Target, a 3-hydroxyacyl-ACP dehydratase from Dyadobacter: MPQNDIFTIIGIDSTADTIASEVRINAEHHLFEGHFPGTPVTPGVIQLQMVKTVLEQHLQKELQLKSVRTCKFLEVLNPNVTPVIRLNIKYKIQEVIEVTASGVFEGTTFFKAQATYQ

Starting 67-residue minibinder: NIIVELVEFLLKKIEEKGKFKPKFFYYKKPSKKEVKAFAKYLREEGMEEKKIKKLVKYLLENDIYIN

Here is the predicted structure of the unmutated complex.
């Protein structure tokens, strides 16, 4: 998957309903050539894809995004400045998987999202 | 949910050669002008006008800032 080449999961640390994961972004990915020459910017949909990918690896199950209730990108995620981002994912498995997620590094919150998967 | 369709559309464009223009929506709720510029981008990339109109309305009415 092209998205898998864009980022790599470094580690996953979990409890019963919470996941903390470090994700490394490949700043050399060709996506960033047109996504501001000289100043790479990680697309918001890629940040959402990180959440899905981490959750899939943790649950060992393919998932489909079903809905997005809220989604905010609060700071520009430049992988030359912040090559590793920490995802905090809280989930609840019901008829669908309800997810609340954020991406942070050293006191900076890059995004927050509430979504459901199936 | 129209935002899921947007997400899937944008991910497909990224897969197709990294053709993605990320000058939209950071930090705060987008202005009407910014949403219209985003709609123009989506139209140029081939999204159906009916879906674009639905998405524009949704983005203006909700707290979702996705690009």

The site combines a largely hydrophobic target surface (Leu31, Val45, Ile46, Leu48), strand residues from Leu65 to Phe73, and neighboring loops. The binder's first helix lies against the hydrophobic surface and the strand, while its loops reach target Phe36, Cys71, Phe73 and Val76. All structures and binding effects are computed and await experimental testing. Each variant carries binder substitutions and is compared with the reference, the best design up to that point.

The V7M variant is predicted to reduce affinity. In the first helix, methionine meets the same target residues as valine: Val45, Leu48 and Leu65. Its longer, more flexible side chain may fit this pocket less well, although the contacts reveal no specific defect.

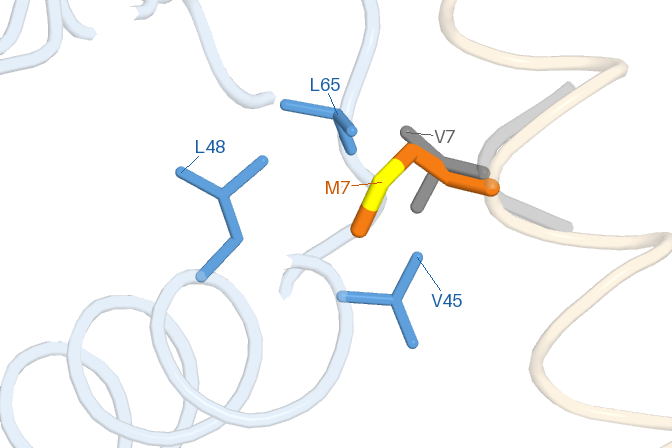
V7M beside target Val45, Leu48 and Leu65, with the old side chain gray, the new one orange and target residues blue. These views use one predicted model apiece and draw its polar contacts as dashes; the text goes by what most predictions agree on, which may be fewer bonds.

When L60K is introduced, predicted binding is essentially unchanged. Neither leucine nor lysine at this third-helix position contacts the target consistently, which probably explains why the charge is tolerated. The starting design remains the reference.

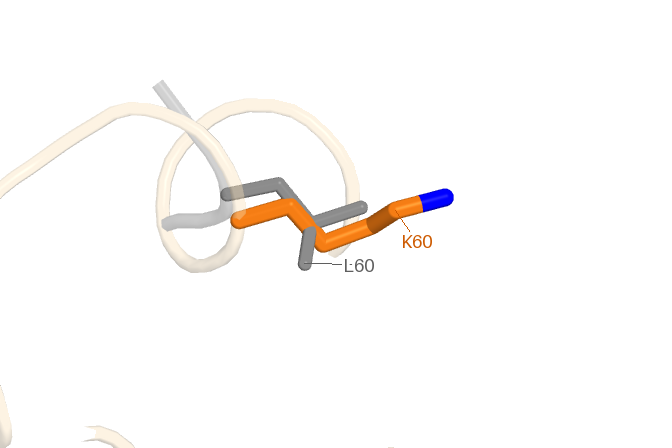
L60K, with no target residue near enough to be drawn.

Predicted affinity for V4D+V7P+I14E is severely compromised, and the complex cannot be modelled reliably. In the reference, binder Val4 rests on target Leu65, Lys66 and Ser67, Val7 fills its hydrophobic pocket, and Ile14 meets target Leu31, Pro43 and Ile46. Charges on this face and a proline within the helix are all plausible causes.

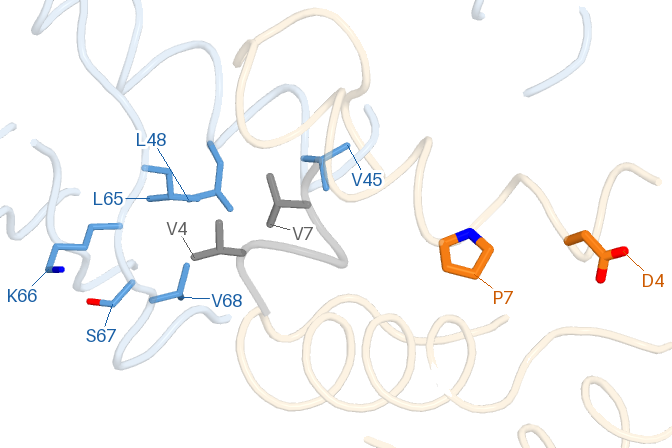
V4D and V7P overlaid on the reference pose, with target Val45, Leu48 and Leu65 to Val68.

N1S+K23L+I64L is expected to leave the binder holding the target about as tightly. Among these loop positions, Ser1 trades contact with target Ser67 for a glancing one with Lys66, and position 23 stays peripheral. Leu64 shifts from target Thr70 to Val68 and Cys71, so small losses and gains may cancel.

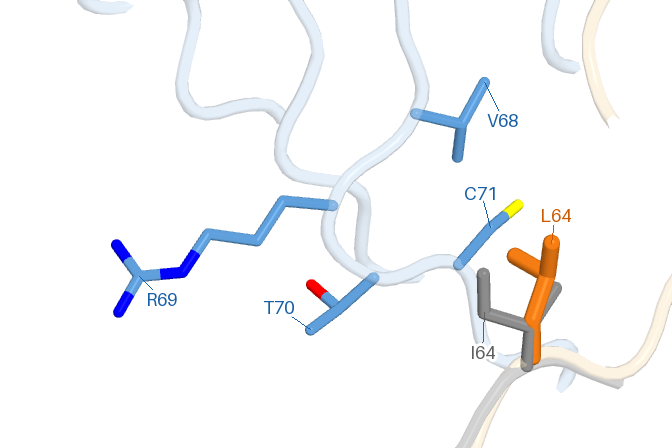
I64L with target Val68, Arg69, Thr70 and Cys71.

In the model, binding after N1Q+K21Y+I64V moves upward, and this variant becomes the reference. Gln1 keeps target Ser67 and, perhaps through its longer reach, hydrogen-bonds to the Val68 backbone. Val64 adds target Val68 to its Thr70 contact, while position 21 stays off the interface. Binder Tyr58 also bonds to the target Val68 backbone, and binder Asp63 gains a backbone hydrogen bond with target Cys71 and a salt bridge with Lys72. Better pairing along the strand may explain the gain, but no substitution is isolated.

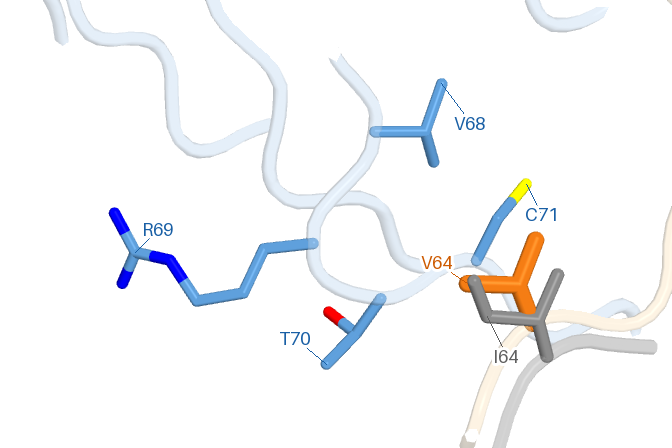
I64V with target Val68, Arg69, Thr70 and Cys71.

L10R, placed in the reference, leaves predicted binding where it was and is not retained. Arginine still lies against target Val45 from the first helix, presumably through its aliphatic stem. The backbone of binder Phe20 gains a hydrogen bond to target His35, while the new Tyr58 and Asp63 interactions disappear.

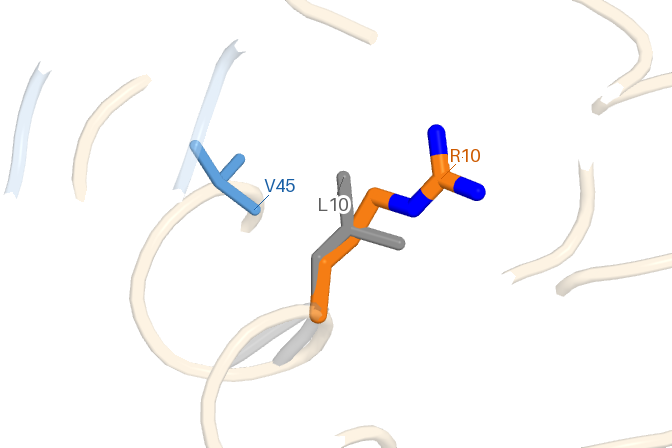
L10R beside target Val45.

The I14V+E15I+I66V variant is modelled as affinity-reducing. The shorter Val14 keeps target Pro43 and Ile46 but loses Leu31, and Val66 exchanges firm contact with target Val68 and Cys71 for weak contacts. Position 15 remains marginal. Trimming two hydrophobic side chains may leave the interface underfilled.

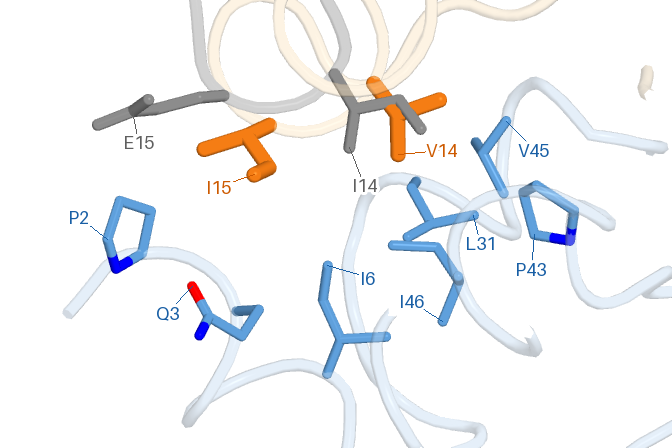
I14V and E15I with target Pro2, Gln3, Ile6, Leu31, Pro43, Val45 and Ile46.

With Q1F+E15N+V64R introduced, predicted binding is greatly weakened, and no dependable binding mode emerges. Phenylalanine cannot reproduce the side-chain hydrogen bonding of Gln1, and arginine puts bulk and charge where Val64 met target Val68 and Thr70. Glu15 only grazed the target, but the three effects cannot be separated.

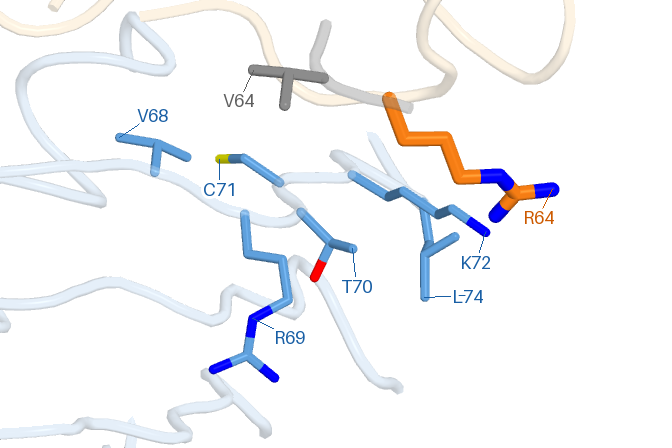
V64R overlaid on the reference pose, with target Val68 to Lys72 and Leu74.

Predicted affinity for K19Y+Y27N+N67D is about the same, and the reference stands. Asn27 gives up the ring's contacts with target Glu75 and Val76, but keeps the backbone pairing with Phe73 and hydrogen-bonds to the Leu74 backbone. Asp67 preserves its backbone bond to target Gly44, and Tyr19 only skims the surface. Backbone pairing may matter more than side-chain identity in these loops.

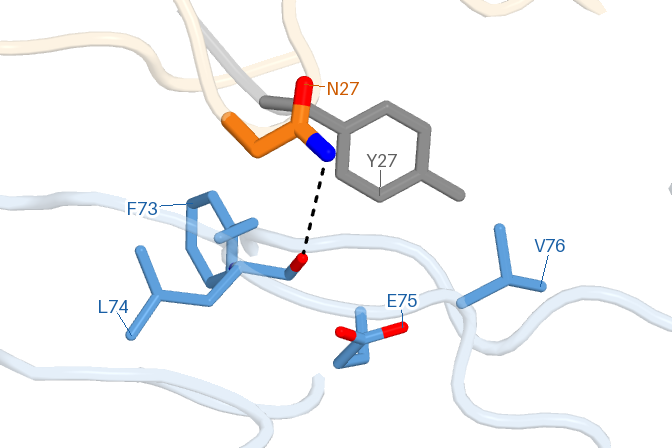
Y27N with target Phe73, Leu74, Glu75 and Val76.

V4A+E15M+V64D is expected to leave the binder holding the target less tightly. Ala4 keeps target Leu65 but no longer reaches Lys66 or Ser67, and Asp64 loses Val68. The hydrogen bonds from binder Tyr26, Tyr58 and Asp63 to target Thr42, Val68 and Cys71, respectively, also disappear. Met15 settles against target Gln3, apparently without offsetting these losses.

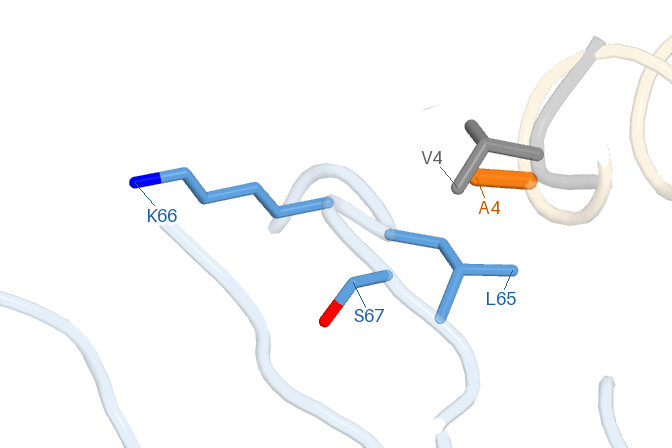
V4A with target Leu65, Lys66 and Ser67.

Modelled binding after K23F moves neither up nor down, and the substitution is not retained. Neither side chain at this loop position engages the target steadily. Nearby, binder Phe24 gains target Val41 while binder Tyr27 loses Glu75 and Val76, suggesting a rearrangement without net benefit.

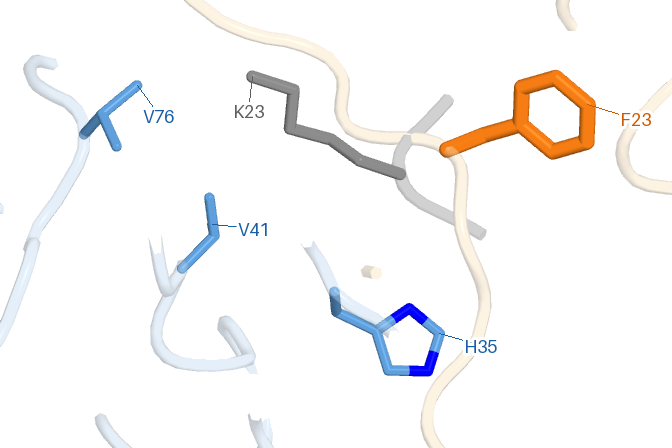
K23F with target His35, Val41 and Val76.

L10R+K23F+F25M shifts predicted binding favorably and becomes the reference. Arg10 keeps target Val45, and positions 23 and 25 make no lasting target contact. Binder Ile66 gains target Gly44 and Val45, and the Phe20 backbone bonds to target His35, though some other contacts lapse. Because L10R and K23F are each neutral alone, the gain may come from F25M or from the combination, perhaps through loop shape.

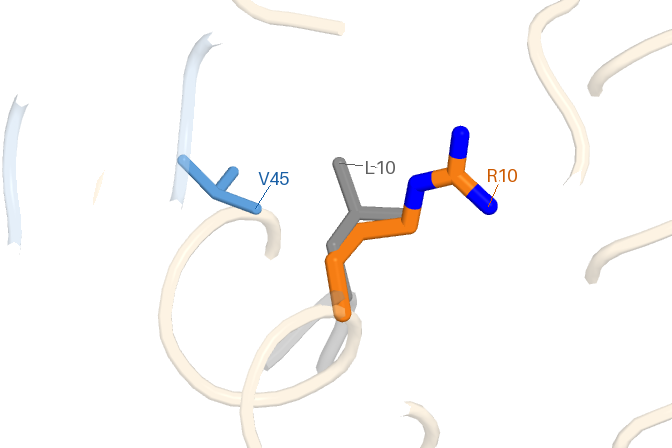
L10R, as part of the triple variant, beside target Val45.

The Y26E variant is predicted to enhance affinity strongly and becomes the reference. Glutamate retains the hydrogen bond to the target Gly44 backbone and the contact with Phe73, but drops tyrosine's contacts with Val41, Thr42 and Pro43. Binder Met25 now meets target Val41 and binder Asp63 forms a salt bridge with target Lys72, while Ile66 loses contacts. A carboxylate accepts hydrogen bonds well from backbone amides, and removing the ring may let the loop settle, although the contacts alone do not explain so large a gain.

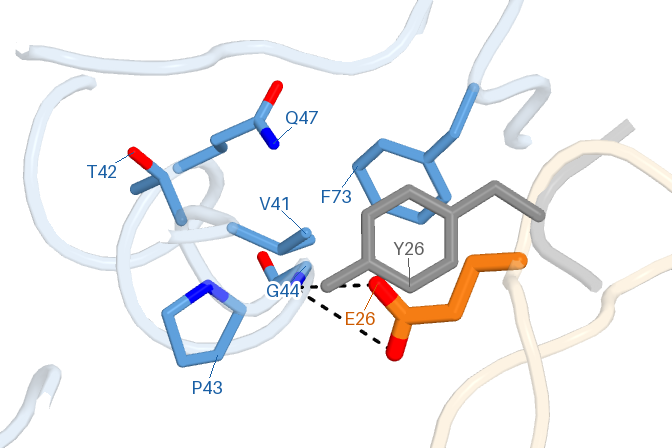
Y26E with target Val41 to Gly44, Gln47 and Phe73.

When E8S+L11M+G18S is introduced, predicted binding is greatly weakened and the binder's placement becomes uncertain. In the reference, Glu8 only brushes target Leu65, Leu11 lies against target Val45 and Gln49, and Gly18 pairs its backbone with target Leu31. Methionine may fit poorly, or serine may disfavor a turn after the helix that needs glycine's flexibility.

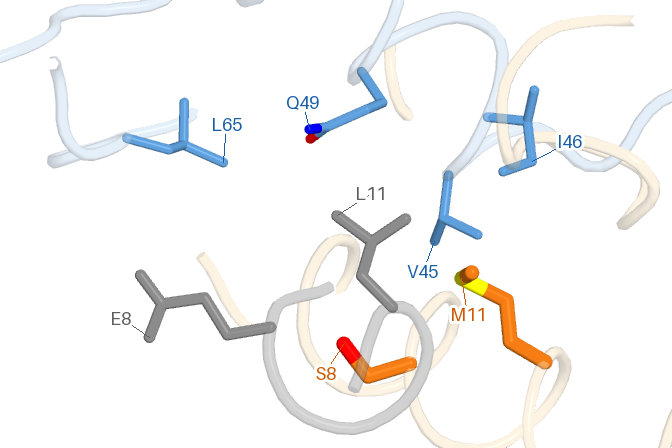
L11M and E8S overlaid on the reference pose, with target Val45, Ile46, Gln49 and Leu65.

Predicted affinity for I14S+E26Y+D63K is severely compromised. The small, polar Ser14 loses target Ile46 and scarcely reaches Leu31, and the bond between binder Gly18 and target Leu31 disappears. Tyr26 hydrogen-bonds to target Thr42 instead of Gly44, while Lys63 removes the salt bridge and brings a like charge toward target Lys72. Each could contribute.

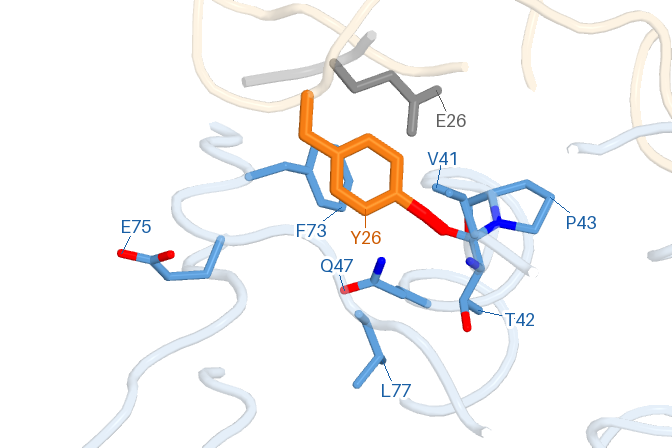
E26Y with target Val41, Thr42, Pro43, Gln47, Phe73, Glu75 and Leu77.

Q1Y+Y65V+I66L is expected to leave the binder holding the target far less tightly, with no reliable model of the complex. In the reference, Gln1 bonds to the target Val68 backbone, Ile66 rests on target Phe73, and Tyr65 brushes the same ring. This is another failure with an aromatic residue at position 1, but here too other substitutions accompany it.

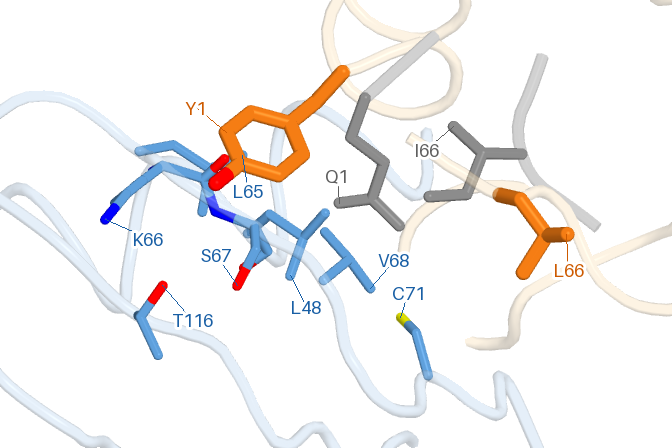
I66L and Q1Y overlaid on the reference pose, with target Leu48, Leu65 to Val68, Cys71 and Thr116.

Modelled binding after E8D+I14V+E26Y moves sharply downward. Val14 loses target Leu31 and Ile46, and Asp8 loses a marginal contact with target Leu65. Tyr26 touches more of the target than glutamate and hydrogen-bonds to target Thr42 and Gln47, yet the Gly44 bond and the Asp63 salt bridge are gone. The result agrees with the earlier preference for Glu26, although shortening Ile14 may add to the loss.

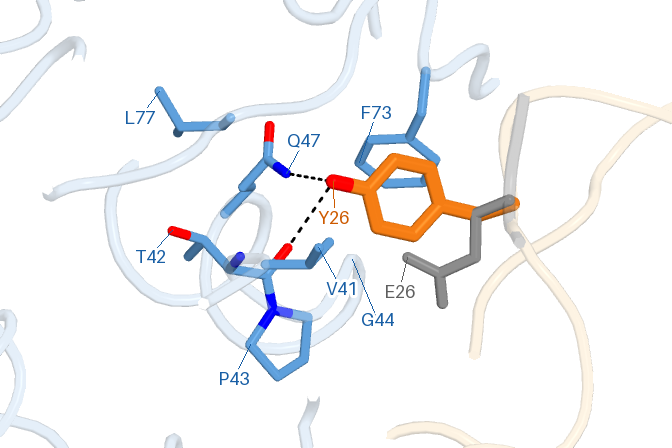
E26Y with target Val41 to Gly44, Gln47, Phe73 and Leu77.

The best design overall carries N1Q+L10R+K21Y+K23F+F25M+Y26E+I64V and is predicted to bind far better than the starting design, with a confidently modelled interface.

Final sequence: QIIVELVEFRLKKIEEKGKFYPFFMEYKKPSKKEVKAFAKYLREEGMEEKKIKKLVKYLLENDVYIN

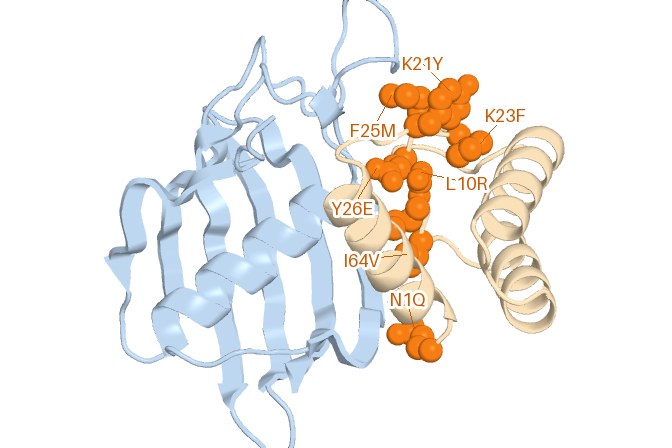
The final complex, with the target pale blue, the binder pale orange and the substituted side chains as orange spheres.

The predictions favor a binder whose first helix presents branched hydrophobic side chains: Val4 and Val7 toward target Leu65, Leu11 toward target Val45, and Ile14 toward target Leu31 and Ile46. Position 10 accepts leucine or arginine. The clearest single preference is for glutamate over tyrosine at position 26, bonded to the target Gly44 backbone beside Phe73. Evidence from combined substitutions also favors Gln1 at the target Val68 backbone, Gly18 beside target Leu31, Asp63 near target Lys72, a compact hydrophobic residue at 64 and Ile66 against target Phe73. Positions 23 and 60 appear tolerant.

The predictions disfavor methionine at 7 and, less certainly, a smaller residue at 4 or 14, proline in the first helix, acidic residues on its hydrophobic face, an aromatic residue at 1 and a charge at 64. A side chain that touches more of this target is not necessarily predicted to bind it better.